The target was ribonuclease P protein subunit p14.

Target sequence: MPAPSATYERVVYKNPSEHHYMKVCLEFQEHSTGLTAAQFKQLLVLALKDLFGEVGAALPLDVLTYEEKSLSAILRIGSSGLAKLWSSLTLLGSYKGKKCAFRVIQVSPFLLALSGNSRELVLD

Starting nanobody, numbered sequentially along the chain: QVQLVESGGGLAKPGGSLRLSCVATGTIFSINIRGWYRQAPGKDRELVAEIFSNGRTKYADSVKGRFTISRDDAKNAVYLQMSDLKSEDTAVYYCNIENIRDTDDDIVAYAYWGQGTRVTVSS

Folding the sequences together gives this model.
């Protein structure tokens, strides 16, 4: 009979289709402008709303980490909203009259889900 | 790797209270999301509450004001204080932890689920 610890591996669900994670940073053309975590989140929502209206603004979006010095963050978005978030961040060009752009550093598990269903437990 | 042990479920009367506990063994990364989901018979599993590493919380509309999620990082635990219970709260409650590692090459996320603890609210 299998060991009890081996049985518990069944509780690790494949979850790449429910959420995606995105590592981003915000870059300003001029000397850095500080943003609080709340302002950073507001900018993300504004970018979504500007491109997709109320559908964008209603997407479940969480800022998991935010580093104020580097203006970088790890985001969680529902999987159905990933493309909208990515395109909205890509198209953003200014904040309060100052030129800026998001740089999308990593997207996961979107890439892992495409190749990772054979490795389901690791990607989840 | 990570195992979740749930406790605190059981039978309650309407208006009563229960406290669910979930303790994790294994490695929890600094970026993690802990939560409670529930599934009533014949219904889809739904989010009840989540708590993030920074202390932010999210609640389903149906439980706001009645349920409180909390965490204890020293004990690798997450709790759900359930008050003013209603028959609609009858379900199996599942503990969930999303454990996120930021590596040089990739963001890796692991989702762990408990076996569930039954909560029955009967008039």
């Amino acid at each position: 009979m299998p060991a009890p610890s081996a049985t518990y591996e069944r509780v690790v669900y494949k979850n790449p289709s429910e959420h995606h994670y995105m590592k981003v940073c915000l870059e300003f053309q001029e000397h850095s402008t500080g943003l609080t975590a709340a302002q950073f989140k507001q900018l993300l929502v504004l970018a979504l709303k500007d491109l997709f209206g109320e559908v964008g603004a209603a997407l479940p979006l969480d800022v998991l980490t935010y580093e104020e010095k580097s203006l970088s963050a790890i985001l969680r978005i529902g999987s159905s909203g990933l493309a909208k978030l990515w395109s909205s961040l890509t198209l953003l060009g200014s904040y309060k009259g100052k030129k800026c752009a998001f740089r999308v550093i990593q997207v996961s598990p979107f890439l892992l889900a495409l190749s990772g269903n054979s490795r389901e437990l690791v990607l989840d | 790797q990570v195992q979740l042990v749930e406790s605190g479920g059981g039978l309650a009367k309407p208006g009563g209270s229960l406290r669910l506990s979930c303790v994790a063994t294994g490695t929890i990364f600094s970026i993690n999301i802990r939560g409670w989901y529930r599934q009533a018979p014949g219904k889809d599993r739904e989010l009840v509450a989540e708590i993030f590493s920074n202390g932010r919380t999210k609640y389903a509309d149906s439980v706001k004001g009645r349920f409180t999620i909390s965490r204890d990082d020293a004990k690798n635990a997450v709790y759900l204080q359930m008050s003013d219970l209603k028959s609609e709260d009858t379900a199996v409650y599942y503990c969930n932890i999303e454990n996120i590692r930021d590596t040089d090459d990739d963001i890796v996320a692991y989702a762990y689920w408990g076996q569930g603890t039954r909560v029955t609210v009967s008039s």

All structures and binding outcomes here were computed, not measured.

## Step 1

Swapping the binder's phenylalanine 52 to lysine, aspartate 105 to histidine and tyrosine 112 to isoleucine gave a far weaker predicted binder than the starting design. No reliable pose emerged. Phe52, in CDR2, had rested against target Asp62, Leu64 and Arg76, where lysine may have packed poorly and repelled the arginine.

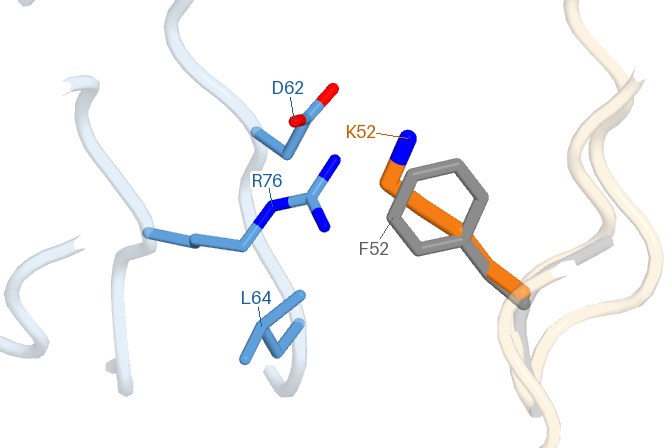
Phenylalanine 52 (gray) to lysine (orange), overlaid on the earlier pose, with target Asp62, Leu64 and Arg76 (blue). Here and below, any dashes link polar atoms that lie close in one sampled model; a bond that most other predictions lack is treated as absent in the text.

## Step 2

With glutamate 50 to aspartate, glutamate 98 to arginine, tyrosine 110 to isoleucine and alanine 111 to arginine, the modelled interaction was strongly disfavoured. Both glutamates had formed salt bridges with target Arg76. Shortening one and reversing the other's charge plausibly undid that pairing, though the new pose was uncertain.

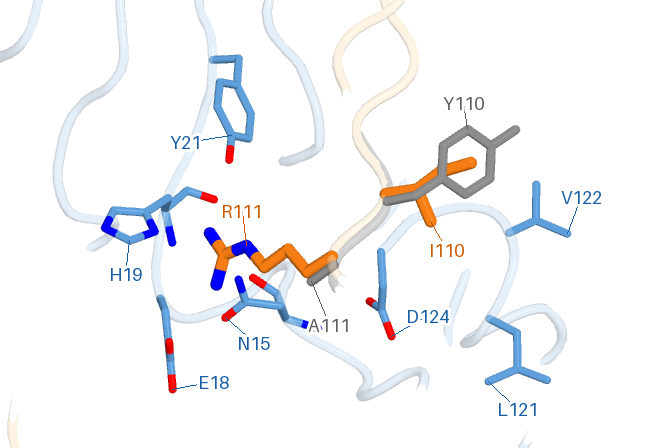
Alanine 111 to arginine and tyrosine 110 to isoleucine on the earlier pose, with target His19, Leu121 and Asp124.

## Step 3

In this model, phenylalanine 52 to leucine, lysine 58 to tyrosine, isoleucine 100 to phenylalanine and tyrosine 110 to glutamate appeared to leave binding far worse. The variant could not be placed reliably. Tyrosine could not replace Lys58's salt bridge to target Asp62, and Phe100 may have crowded target Tyr21.

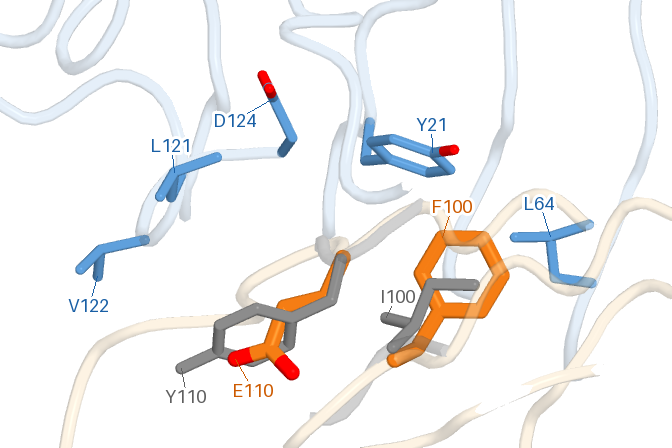
Tyrosine 110 to glutamate and isoleucine 100 to phenylalanine on the earlier pose, with target Tyr21 and Leu121.

## Step 4

After lysine 58 to asparagine, isoleucine 100 to valine, aspartate 102 to lysine and tyrosine 110 to serine, predicted recognition was poorer. The pose was unresolved, but the swaps removed the partners of target Asp62 and Lys23, and Lys102 may have repelled the latter. The starting design remained the current lead.

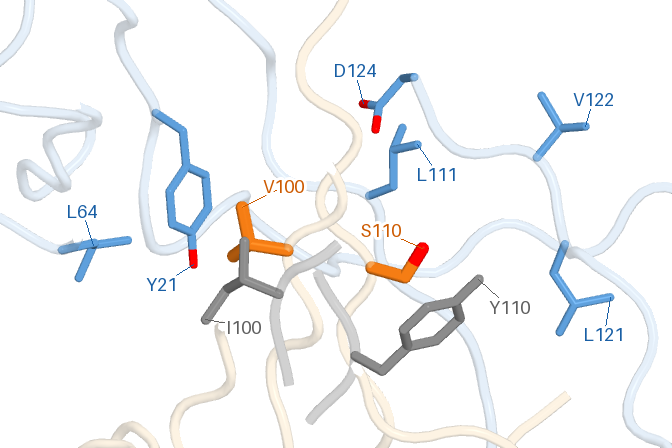
Tyrosine 110 to serine and isoleucine 100 to valine, with target Tyr21, Leu64 and Leu121.

## Step 5

Lysine 58 to arginine, aspartate 104 to glycine and isoleucine 107 to leucine made a stronger predicted binder, which became the current lead. In a shifted pose, Arg58 kept the bridge to target Asp62, and position 104 still only grazed target Gln106.

In CDR3, Ile107 had lain against target Lys23 and Ser108. Leu107 nestled among target Tyr21, Met22, Ile74, Gln106 and Ser108, adding a backbone hydrogen bond to Gln106. Leucine branches farther from the backbone, which may have suited this partly hydrophobic patch, although the swap was not tested alone.

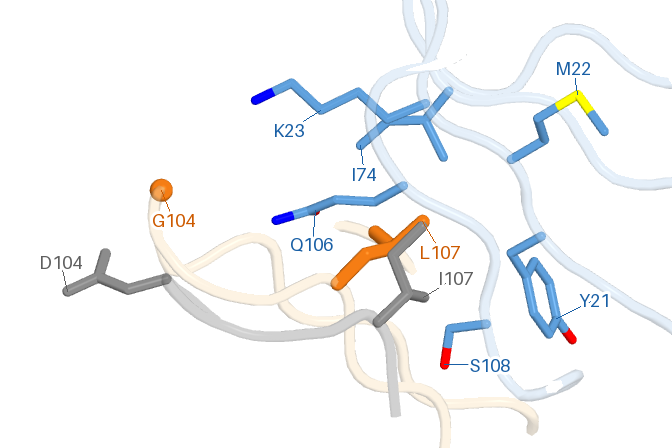
Isoleucine 107 to leucine and aspartate 104 to glycine, with target Tyr21, Met22, Ile74 and Gln106.

## Step 6

Under arginine 56 to alanine, aspartate 105 to glutamine, leucine 107 to isoleucine and alanine 109 to valine, the computed interaction was disfavoured. The binder sat differently, losing Arg56's bridge to target Asp62 and Asp105's backbone bond to target Gln106. Position 109 moved from target Tyr21 to Leu111, and Ile107 merely brushed target Ile74, consistent with a preference for leucine.

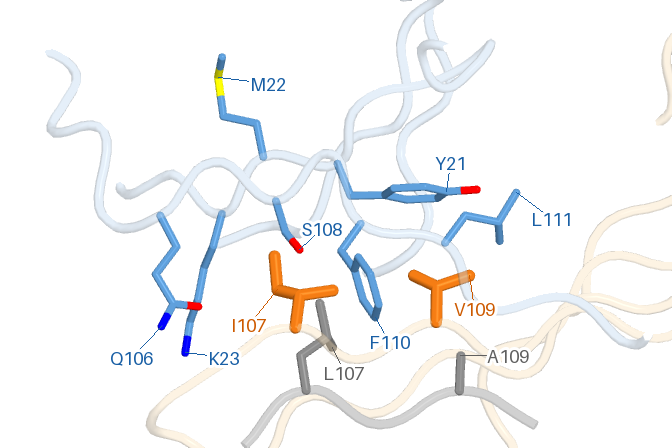
Leucine 107 to isoleucine and alanine 109 to valine, with target Tyr21, Gln106 and Leu111.

## Step 7

Glycine 104 to histidine and leucine 107 to tyrosine appeared to leave the modelled nanobody far worse at binding. It found no dependable pose. Tyrosine was perhaps too bulky for leucine's place beside target Tyr21 and Ile74.

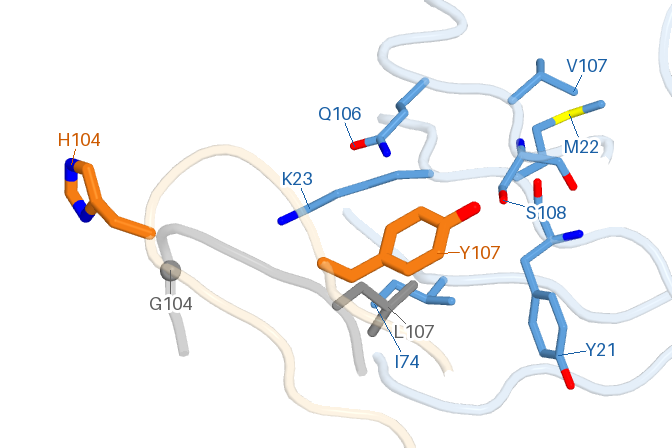
Leucine 107 to tyrosine and glycine 104 to histidine, with target Tyr21, Ile74 and Gln106.

## Step 8

With aspartate 106 to glutamate and valine 108 to serine, predicted recognition improved, and both swaps joined the current lead. The pose shifted, but position 106 still only skimmed target Gln106, and position 108 lost its faint contact with target Ser108. These contacts did not explain the gain.

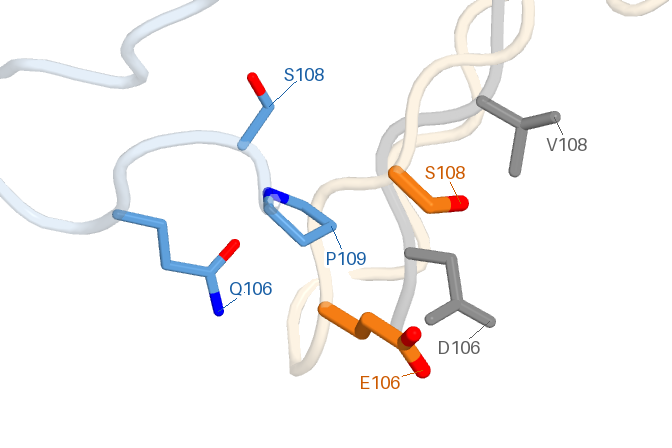
Aspartate 106 to glutamate and valine 108 to serine, with target Gln106, Ser108 and Pro109.

## Step 9

Glutamate 50 to arginine, arginine 58 to asparagine, aspartate 102 to asparagine and glycine 104 to lysine produced a much weaker predicted binder. Its placement was uncertain. The charges that had paired with target Arg76, Asp62 and Lys23 were gone together, a likely cost.

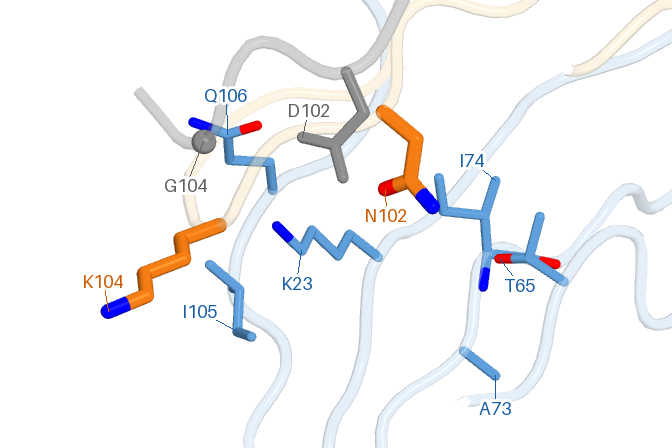
Aspartate 102 to asparagine and glycine 104 to lysine on the earlier pose, with target Lys23 and Ile74.

## Step 10

With arginine 58 to lysine and isoleucine 100 to phenylalanine, interaction was predicted to be heavily disfavoured. No trustworthy pose formed. Lys58 had reached target Asp62 in the starting design, so suspicion fell more on the rigid ring replacing Ile100 against target Tyr21 and Leu64.

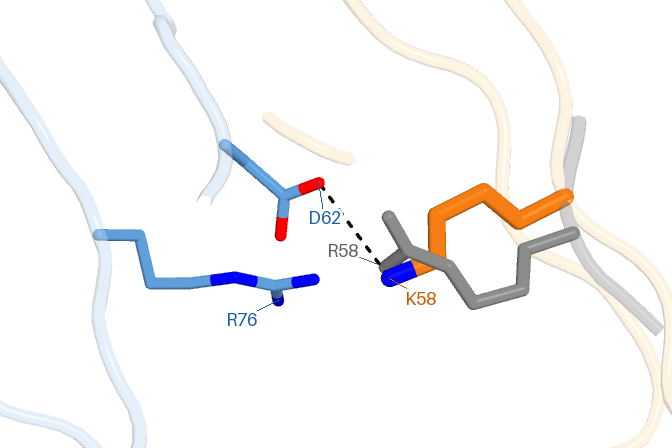
Arginine 58 to lysine, with target Asp62 and Arg76.

## Step 11

In the model, glutamate 98 to glutamine, serine 108 to tyrosine and alanine 109 to methionine left binding far worse. Glu98 had hydrogen-bonded to target His19 and Tyr21 and bridged to Arg76. Neutral glutamine could not keep that bridge, though without a settled pose the bulkier swaps were also suspect.

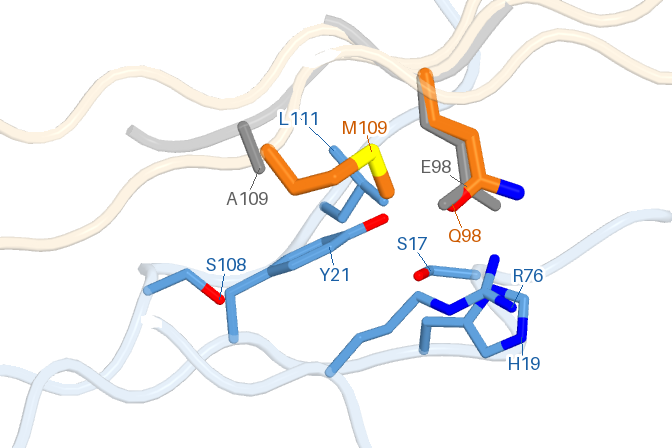
Glutamate 98 to glutamine and alanine 109 to methionine on the earlier pose, with target His19, Tyr21 and Arg76.

## Step 12

After isoleucine 33 to tyrosine, alanine 109 to proline, alanine 111 to valine and tyrosine 112 to tryptophan, computed recognition was far poorer. The new contacts were unclear. Tyr33 may have overfilled isoleucine's space against target Leu64 and Arg76, or proline may have distorted CDR3 beside target Tyr21.

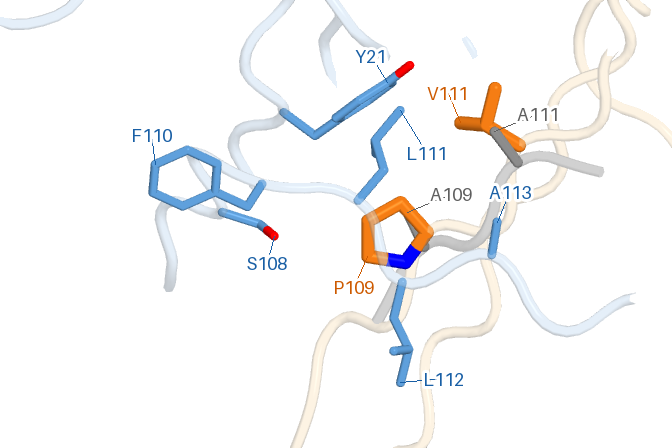
Alanine 109 to proline and alanine 111 to valine, with target Tyr21 and Leu111.

## Step 13

Alanine 109 to methionine and alanine 111 to isoleucine yielded a far weaker predicted binder than the current lead. Met109 kept target Tyr21 and added Leu111, while Ile111 newly grazed target Ala113 and Leu114. However, the pose shifted and Glu98 lost its hydrogen bond to target His19, suggesting that the extra bulk displaced the binder.

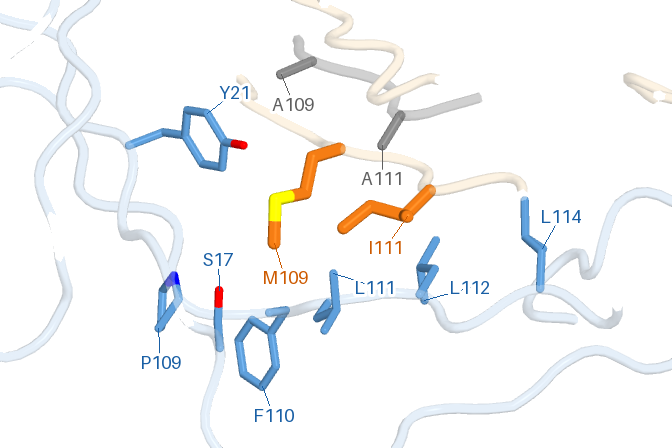
Alanine 109 to methionine and alanine 111 to isoleucine, with target Tyr21, Leu111 and Leu114.

## Step 14

Under phenylalanine 52 to arginine and tyrosine 112 to tryptophan, the modelled interaction was sharply disfavoured. In a shifted pose, Arg52 bridged to target Asp62 and hydrogen-bonded to the Val63 backbone, while Trp112 reached target Leu114. Phe52's packing against target Leu64 and Arg76 vanished, as did Arg56's bridge to Asp62. The new contacts apparently could not compensate.

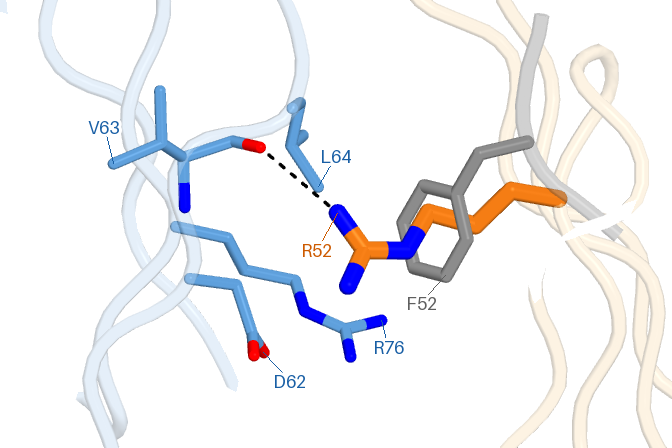
Phenylalanine 52 to arginine, with target Asp62, Val63, Leu64 and Arg76.

## Step 15

Phenylalanine 52 to tyrosine, arginine 56 to lysine and glutamate 98 to tryptophan appeared to make predicted binding much worse. No convincing pose emerged. Large, uncharged tryptophan probably disrupted Glu98's polar network with target His19, Tyr21 and Arg76.

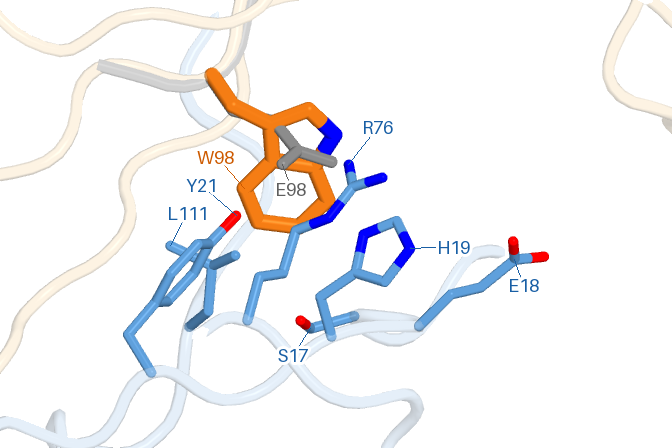
Glutamate 98 to tryptophan on the earlier pose, with target His19, Tyr21 and Arg76.

## Step 16

With phenylalanine 29 to tyrosine, arginine 56 to proline, tyrosine 110 to tryptophan and alanine 111 to asparagine, predicted recognition improved, and this variant became the current lead. Unlike alanine, Asn111 offered an amide, which hydrogen-bonded to target Ser17. The pose shifted, and binder Asn54 gained hydrogen bonds to the target backbone at Val63 and Leu64.

Tyr29, Pro56 and Trp110 made no lasting contact. The new bonds may have outweighed losing Arg56's bridge to target Asp62, but no single swap could be credited.

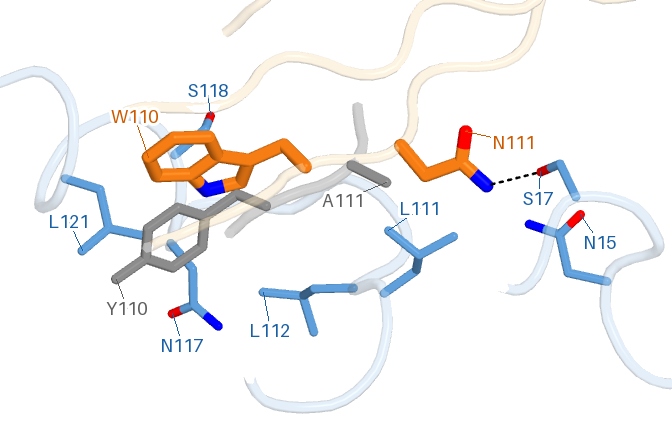
Alanine 111 to asparagine and tyrosine 110 to tryptophan, with target Asn15, Ser17 and Leu111.

## Step 17

Phenylalanine 52 to lysine and serine 108 to arginine gave a far weaker predicted binder. The pose was undetermined. Binder Ser108 had held no stable contact, so losing the ring against target Leu64 and Arg76 seemed the likelier cause.

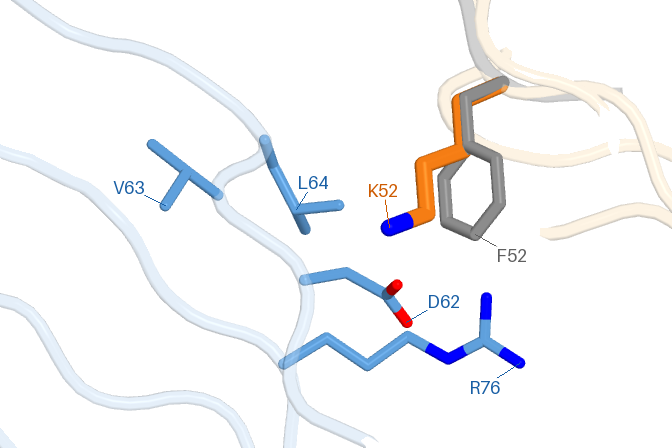
Phenylalanine 52 to lysine on the earlier pose, with target Asp62, Leu64 and Arg76.

## Step 18

Under threonine 27 to methionine, isoleucine 31 to leucine and tryptophan 110 to valine, the computed interaction was strongly disfavoured. Positions 27 and 110 still lacked stable contacts. Leu31 kept target Leu64 and Thr65 and added Ile74. As the pose shifted, Leu107 regained a backbone bond to target Ser108, while Asn54 lost its bond to target Val63. This trade hardly explained so large a drop.

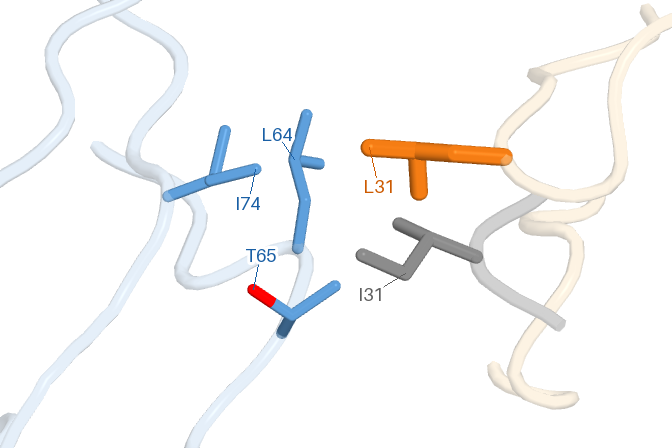
Isoleucine 31 to leucine, with target Leu64, Thr65 and Ile74.

## The resulting design

The best design carried the swaps from steps 5, 8 and 16. It was predicted to bind far better than the start, with moderate confidence in its interface.

Final sequence: QVQLVESGGGLAKPGGSLRLSCVATGTIYSINIRGWYRQAPGKDRELVAEIFSNGPTRYADSVKGRFTISRDDAKNAVYLQMSDLKSEDTAVYYCNIENIRDTGDELSAWNYWGQGTRVTVSS

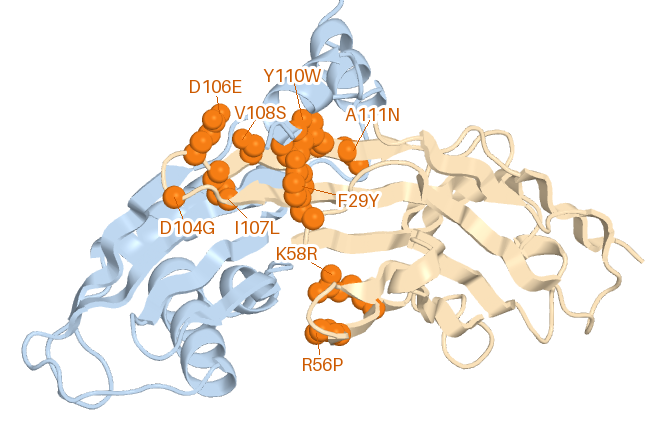
The final complex, with the target pale blue, the binder pale orange and changed side chains as orange spheres.

The predictions favoured matched charges: acidic side chains at binder positions 50 and 98 for target Arg76, another at 102 for target Lys23, and arginine at 58 for target Asp62. They also favoured closely fitting hydrophobic groups, with binder Ile31, Ile33 and aromatic Phe52 over target Leu64, and binder Ile100, Leu107 and small Ala109 around target Tyr21. Asparagines at 54 and 111 supplied hydrogen bonds, as did the CDR3 backbone at target Gln106.

Because swaps always came in groups, these preferences remained inferences. On that evidence, the changes to avoid were replacing Phe52, removing or reversing those matched charges, and adding bulk at 100, 107 or 109.